A helical surface that mixes exposed hydrocarbon with charge poses an awkward chemical problem. A binder has to cover leucine and isoleucine side chains without stranding the neighbouring arginines, lysines and carboxylates away from water. The site in question belonged to a DUF982 domain-containing protein from Phyllobacterium, and the binder was a 118-residue nanobody.

Target sequence: MRKYPFRSVTVATKEVGRYRTITSVEEAGEFLAHDWPAEKGRTHLKARIACLDVMEKAIGVSAAREAFIEAAKESDIYIQEER

Starting nanobody: QVQLQESGGGLVQPGGSLRLSCAASGSTSSIVAMGWYRQVPGKERELVATIYNDGDTSFADSARGRFTISRGNAKNTVYLQMNNLKPEDTAVYYCWSVNESNIDEKTWGQGTQVTVSS

A model of the two together, with the target as the first chain:
């Protein structure tokens, strides 16, 4: 079971036309670290740190979700999110 | 690796101010973020403030407006200026850093005690 679930965020992957739906902070952190399909920008770093801070229980899940969305938008891989 | 040394803790009256310092040594050129956590014994750590290598900062709600975080001239030292201190700010304050080479793990200092008491 993935830790710290959140309402989903869909992003592009390294394979053109393939998308991935992210549903937790743990999954977002793994995607940022291992599967990021674009150049890593300023907000990618901030999103990685936010995910780590949630895993240490220092901040809330919504902060990491918003940081992940911002990073996806900066890298132009953001597709949609569940409200 | 990176070593962190905090200083500046102590006893202060409510409404007072303290400035904490954190000096980083070792492999400091790859540090991408530094900041402060605090911990009251028996409670979970609380993020206080972060400063990124681009100069951006962020703060916990409890610290916003009262605390500032800044970097020294050589960028290996980080300062936490704490104003209008309250008894609930009493905690051990830990400096931390994140290196580009191992972003998954923070490096921690030994901590410095801040006590706000009459």
């Amino acid at each position: 079971m993935r830790k710290y679930p959140f309402r989903s965020v869909t992003v592009a992957t390294k394979e053109v036309g393939r998308y991935r739906t992210i549903t937790s902070v743990e999954e977002a952190g793994e995607f940022l670290a291992h599967d990021w399909p674009a150049e890593k920008g300023r907000t990618h770093l901030k999103a990685r740190i936010a995910c780590l801070d949630v895993m240490e229980k220092a901040i809330g899940v919504s902060a990491a979700r918003e940081a992940f969305i911002e990073a996806a938008k900066e890298s132009d891989i953001y597709i949609q999110e569940e409200r | 690796q990176v070593q962190l040394q905090e200083s500046g803790g102590g006893l202060v009256q409510p409404g007072g101010s303290l400035r904490l310092s954190c000096a980083a040594s070792g492999s400091t050129s790859s540090i991408v973020a530094m900041g402060w956590y605090r911990q009251v014994p028996g409670k979970e750590r609380e993020l206080v403030a972060t400063i990124y290598n681009d100069g951006d900062t962020s703060f916990a709600d409890s610290a916003r407006g009262r605390f500032t975080i800044s970097r020294g001239n050589a960028k290996n030292t980080v300062y936490l200026q704490m104003n209008n201190l309250k008894p609930e700010d009493t905690a051990v304050y830990y400096c931390w850093s994140v290196n580009e080479s191992n972003i998954d793990e923070k490096t921690w200092g030994q901590g410095t005690q801040v006590t706000v008491s009459s």

Every structure and effect on binding described here came from computational prediction, with nothing measured. Residues are numbered sequentially along each chain, with no antibody numbering scheme.

The target offered a helical stretch from Arg42 to Glu56, basic at one end and acidic at the other, followed by a loop of Lys57, Ala58 and Ile59. The nanobody's CDR2 faced the basic end, CDR1 and CDR3 lay along the helix, and framework residues reached the loop. Each trial edited the best design so far, called the reference.

## Trial 1: Tyr52Phe

Tyr52Phe, in CDR2, was predicted to be neutral. The tyrosine had rested against the target's Lys46 and Ile49, while phenylalanine kept only Lys46. Neither the hydroxyl nor the Ile49 contact seemed to matter much, and the reference stayed unchanged.

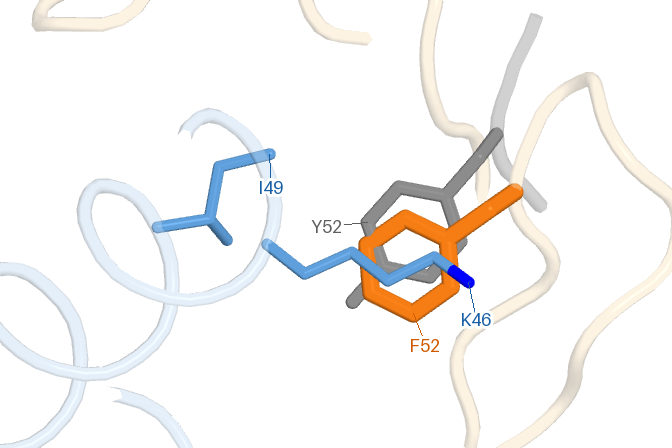
Tyr52Phe beside the target's Lys46 and Ile49, with the old side chain gray, the new one orange and target residues blue. Here and below, any dashes link polar atoms that lie close in one sampled model; the text goes by what most predictions agree on, which may be fewer bonds.

## Trial 2: Ser58Thr and Val98Ile

Ser58Thr in CDR2 and Val98Ile in CDR3 together outperformed the reference in silico, and both were carried forward. Binder position 58 made no lasting target contact with either side chain. Valine had made none either, but the longer isoleucine reached the target's Ile49, and the nanobody's Leu47 gained a backbone hydrogen bond to the target's Ala58. Better hydrophobic cover was a plausible cause, though neither edit was tested alone.

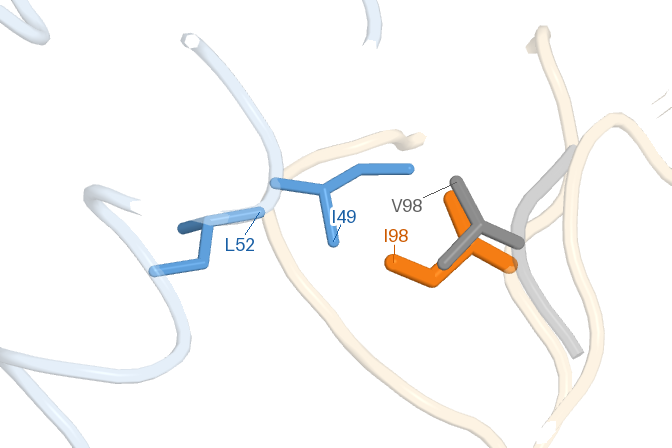
Val98Ile with the target's Ile49 and Leu52.

## Trial 3: Asp56Glu

With Asp56Glu in CDR2, the nanobody was predicted to bind more weakly, so aspartate stayed. It had both leaned on the target's Lys46 and formed a salt bridge with it. Glutamate paired with Arg42 as well as Lys46 but gave up the close packing. An added ion pair on an exposed surface may be worth little, since water already solvates both partners.

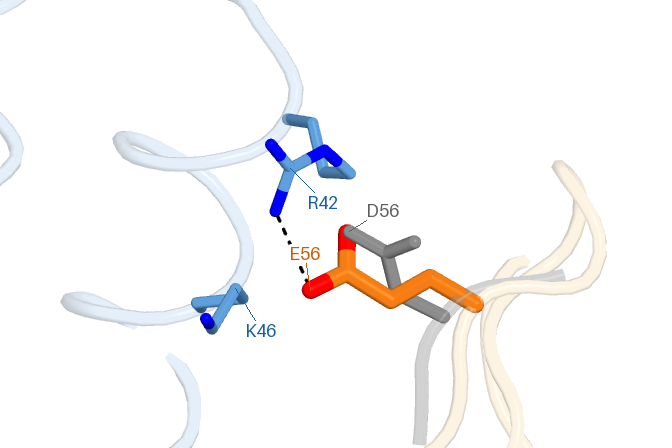
Asp56Glu with the target's Arg42 and Lys46.

## Trial 4: Asp54Trp

Asp54Trp, also in CDR2, was predicted to stabilize the complex and entered the reference. Aspartate had formed salt bridges with the target's Arg42 and Lys46, whereas tryptophan lay against both and against Leu45. Arginine and lysine have long hydrocarbon stems, and covering these along with a leucine probably suited a broad indole ring. The gain came even though the nanobody's Tyr37 lost a hydrogen bond, and its Lys106 a salt bridge, to the target's Glu56.

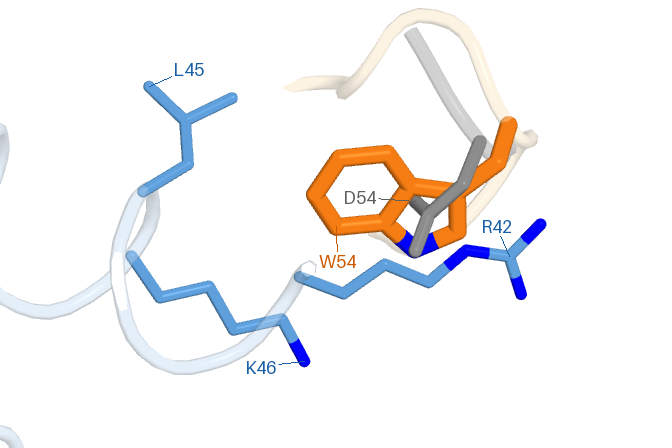
Asp54Trp with the target's Arg42, Leu45 and Lys46.

## Trial 5: Thr58Asn and Lys106Arg

Combining Thr58Asn in CDR2 with Lys106Arg in CDR3 gave what was expected to be a stronger binder, which became the reference. Binder position 58 still had no stable partner. Arginine preserved the lysine's salt bridge to the target's Asp53 but dropped its contact with Leu52. A guanidinium group can hold a carboxylate with favorable hydrogen-bond geometry, yet the contacts showed no obvious gain, and the credit belonged to the pair.

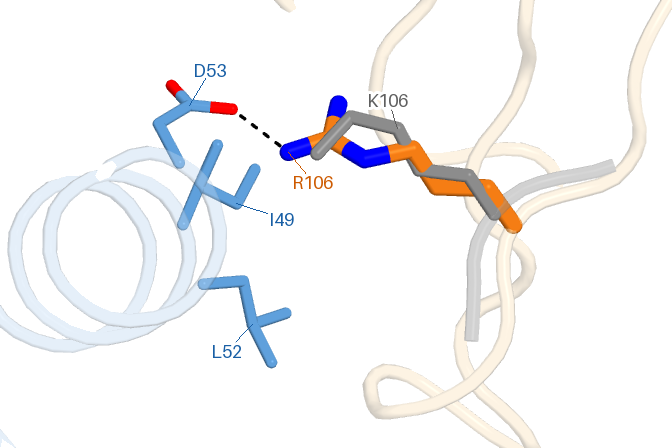
Lys106Arg with the target's Ile49, Leu52 and Asp53.

## Trial 6: Val32Tyr and Ile103Leu

Val32Tyr in CDR1 and Ile103Leu in CDR3 underperformed in silico by a wide margin and were discarded. Tyrosine touched the target's Leu45, as valine had. Isoleucine had spanned Leu45 and Arg48, but leucine reached only Arg48, and the backbone hydrogen bond from the nanobody's Leu47 to the target's Ala58 disappeared. Extra bulk or altered branching around Leu45 may have shifted the whole binder.

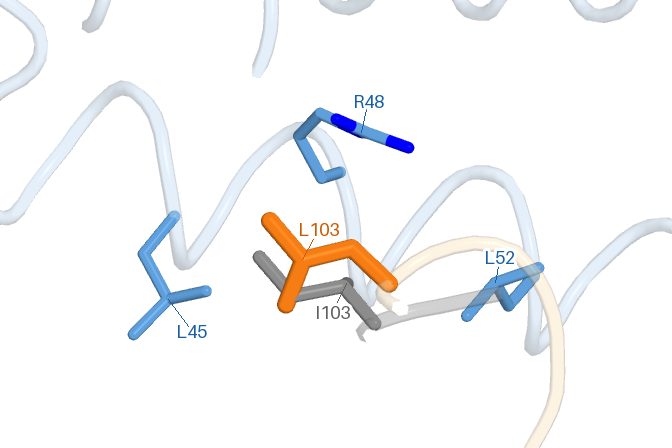
Ile103Leu with the target's Leu45, Arg48 and Leu52.

## Trial 7: Ala33Asp and Arg106Ser

The pairing of Ala33Asp in CDR1 with Arg106Ser was predicted to be strongly deleterious and was dropped. No reliable binding geometry emerged, so only the old contacts offered clues. Alanine had grazed the target's Ile49, an unpromising neighbour for a carboxylate, and serine could not reproduce arginine's salt bridge to Asp53. Either edit could have been responsible.

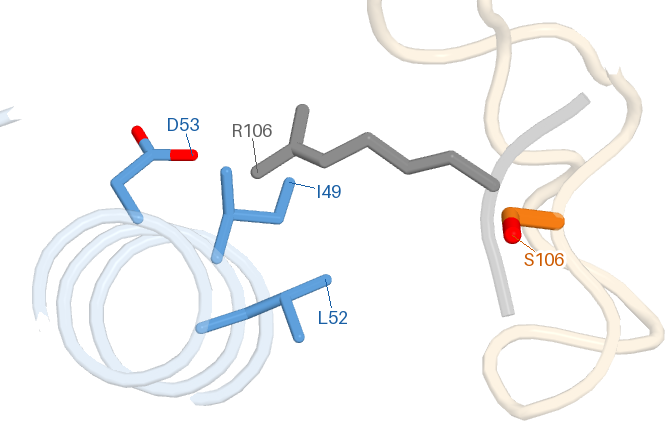
Arg106Ser with the target's Ile49, Leu52 and Asp53.

## Trial 8: Asp104Gly

Asp104Gly, in CDR3, made no appreciable difference in silico, and the reference kept its aspartate. The salt bridge to the target's Arg48 vanished, leaving glycine only brushing Arg48 and Leu52. That ion pair therefore appeared dispensable.

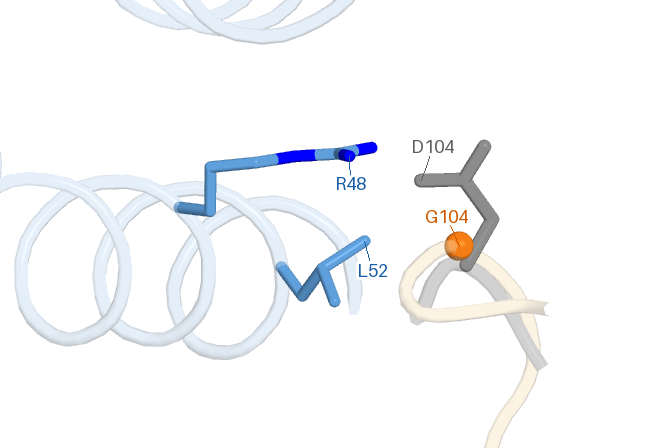
Asp104Gly with the target's Arg48 and Leu52.

## Trial 9: Asp104Asn and Arg106Gln

Together, Asp104Asn and Arg106Gln were predicted to destabilize the complex severely, and neither was kept. Neutral amides replaced the side chains that had paired with the target's Arg48 and Asp53, and the nanobody could no longer be placed with confidence. Because glycine had been tolerated at binder position 104, suspicion fell mainly on losing Arg106, although asparagine could have had a cost of its own.

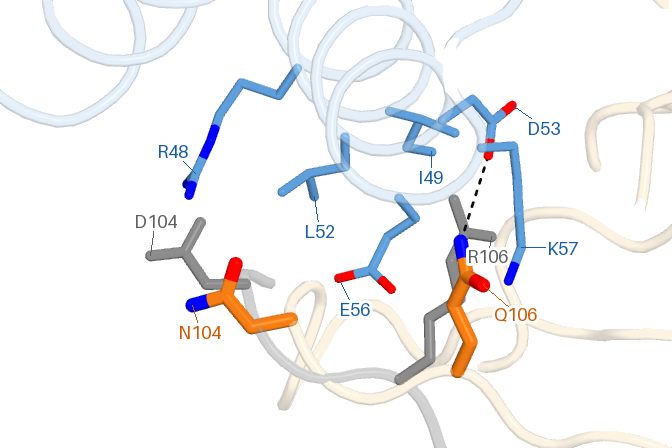
Arg106Gln and Asp104Asn with the target's Arg48, Ile49, Leu52, Asp53, Glu56 and Lys57.

## Trial 10: Ala33Gln and Trp54Ser

A variant carrying Ala33Gln and Trp54Ser was expected to be a far weaker binder and was set aside. Its position on the target was uncertain. Serine was too small to replace the indole across the target's Arg42, Leu45 and Lys46, while glutamine added polar bulk near Ile49. Both could have harmed the hydrophobic fit.

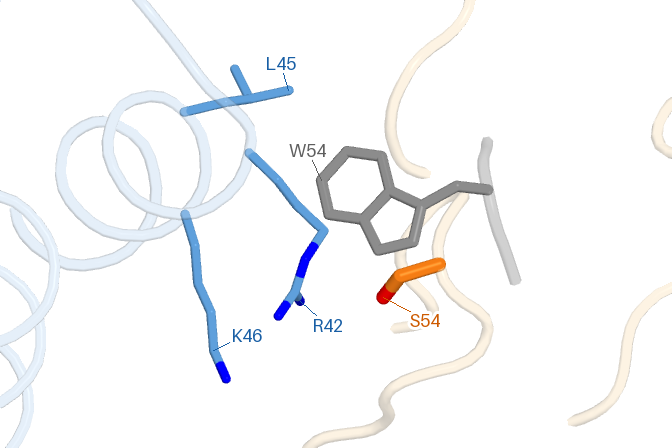
Trp54Ser with the target's Arg42, Leu45 and Lys46.

## Trial 11: Tyr52Leu and Asp56Glu

Tyr52Leu with Asp56Glu was predicted to be roughly neutral, leaving the reference in place. Leucine kept the target's Lys46 but lost Ile49, and glutamate retained the Lys46 salt bridge without the packing. The nanobody's Leu47 let go of the target's Ala58 and Ile59, and its Trp54 left Lys46. Meanwhile, its Ile103 met the target's Ala33, and its Asp104 packed against and hydrogen-bonded to the target's His34.

These gains may have offset the losses. Asp56Glu alone had been unfavorable in an earlier reference, so its effect seemed to depend on context.

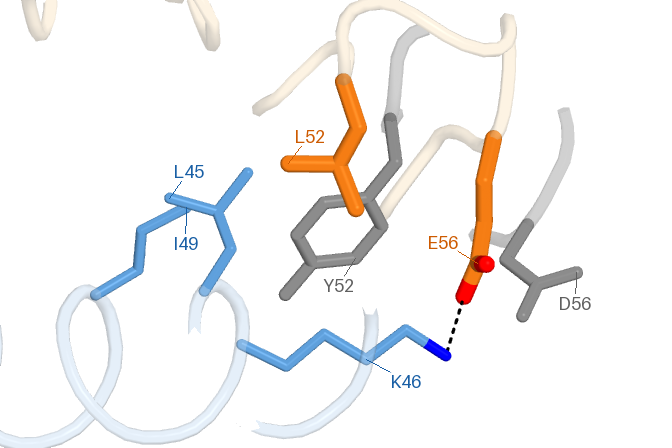
Tyr52Leu and Asp56Glu with the target's Leu45, Lys46 and Ile49.

## Trial 12: Tyr52Arg

Tyr52Arg was predicted to bind far more weakly and was rejected. The complex had no dependable modelled arrangement. Tyrosine had sat against the target's Lys46 and Ile49, so arginine would have brought positive charge beside a lysine and a hydrophobic side chain. Repulsion and poor solvation were likely explanations, consistent with the tolerance of phenylalanine and leucine.

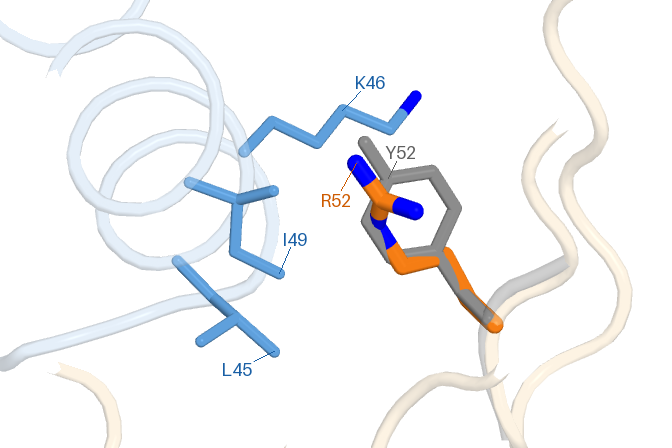
Tyr52Arg, laid onto the earlier design's pose, with the target's Leu45, Lys46 and Ile49.

## Trial 13: Asp56Ser and Arg106Trp

Asp56Ser plus Arg106Trp greatly underperformed the reference in silico and went no further. The edits removed the charged partners of the target's Lys46 and Asp53, and no convincing docked structure remained. Every replacement of Arg106 had now ended this way, suggesting a need for positive charge there, but each had come with a second edit.

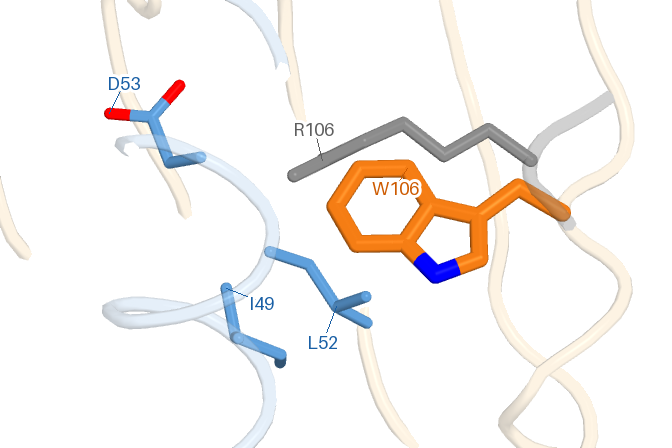
Arg106Trp with the target's Ile49, Leu52 and Asp53.

## Trial 14: Tyr52Trp

On its own, Tyr52Trp was predicted to be deleterious, and tyrosine was retained. Tryptophan contacted the target's Lys46 but not Ile49. Phenylalanine and leucine had lost the same contact without an evident penalty, so that loss did not explain the result. The larger ring may simply have fitted poorly.

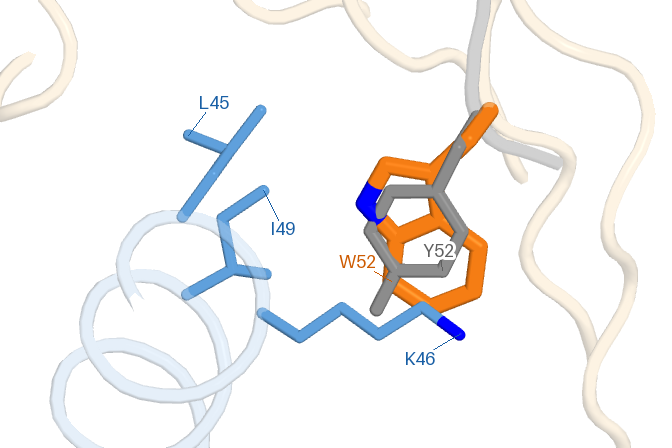
Tyr52Trp with the target's Leu45, Lys46 and Ile49.

## Trial 15: Trp54Asp and Ile98Val

Restoring two starting residues through Trp54Asp and Ile98Val was predicted to destabilize the complex greatly, so the reference stood. Aspartate offered only a salt bridge to the target's Arg42 in place of packing across Arg42, Leu45 and Lys46. Valine left Ile49 and merely skimmed Leu52, which the nanobody's Arg106 now also contacted. The result supported the value of hydrophobic cover without separating the two positions.

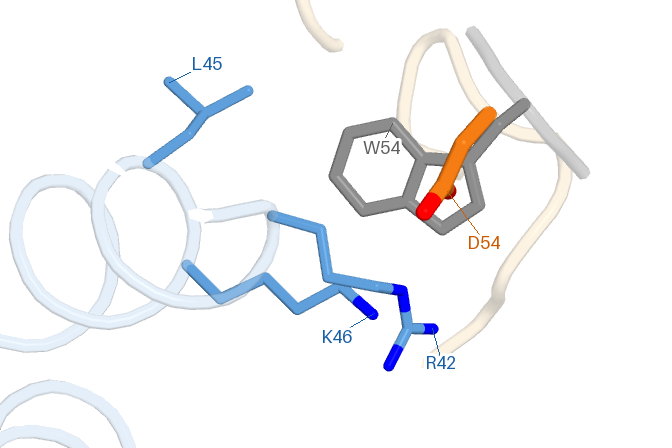
Trp54Asp with the target's Arg42, Leu45 and Lys46.

## Trial 16: Ala33Gly and Trp54Tyr

With Ala33Gly and Trp54Tyr, the nanobody was expected to be a much weaker binder, and the edits were not adopted. Glycine lost alanine's light touch on the target's Ile49. Tyrosine still covered Arg42 and Leu45 but missed Lys46. The smaller ring may have been insufficient, or glycine may have loosened CDR1.

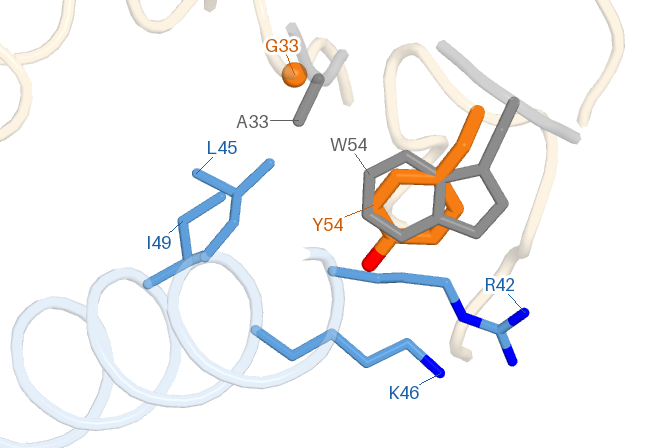
Trp54Tyr and Ala33Gly with the target's Arg42, Leu45, Lys46 and Ile49.

## The resulting design

The best design was the reference established in trial 5, carrying Asp54Trp, Ser58Asn, Val98Ile and Lys106Arg. It was predicted to bind far more tightly than the starting nanobody, with a confidently modelled interface.

Final nanobody: QVQLQESGGGLVQPGGSLRLSCAASGSTSSIVAMGWYRQVPGKERELVATIYNWGDTNFADSARGRFTISRGNAKNTVYLQMNNLKPEDTAVYYCWSINESNIDERTWGQGTQVTVSS

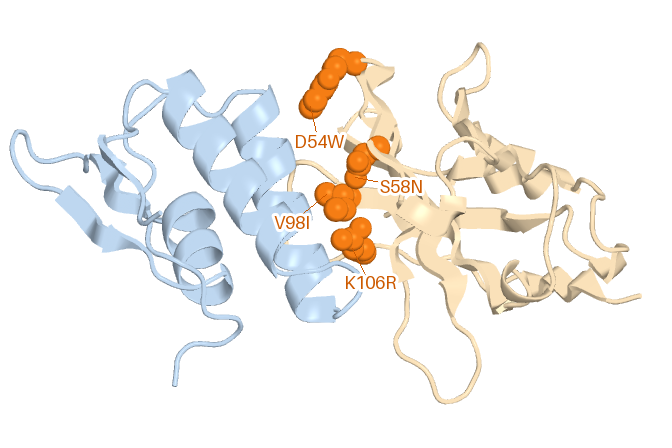
The whole final complex, with the target pale blue, the binder pale orange and side chains that differ from the start as orange spheres.

## What this target wants

The predictions favored hydrophobic cover along the helix, flanked by selected charges. The clearest preference was for tryptophan at binder position 54, across the target's Arg42, Leu45 and Lys46. Evidence from paired edits also supported Ile98 against the target's Ile49, Val32 and Ile103 around its Leu45, and Arg106 opposite its Asp53.

Binder position 52 suited an uncharged, medium-sized side chain such as tyrosine or phenylalanine, and aspartate was the safer choice at position 56, beside the target's Lys46. The nanobody's Asp104 appeared optional. Framework residues Tyr37, Glu44 and Leu47 held the helix end and loop in the model, but were never varied.

The predictions argued against arginine or tryptophan at binder position 52 and, less directly, against shrinking Trp54, replacing Ala33 or removing the positive charge at 106. They gave little reason to add salt bridges at the expense of close packing.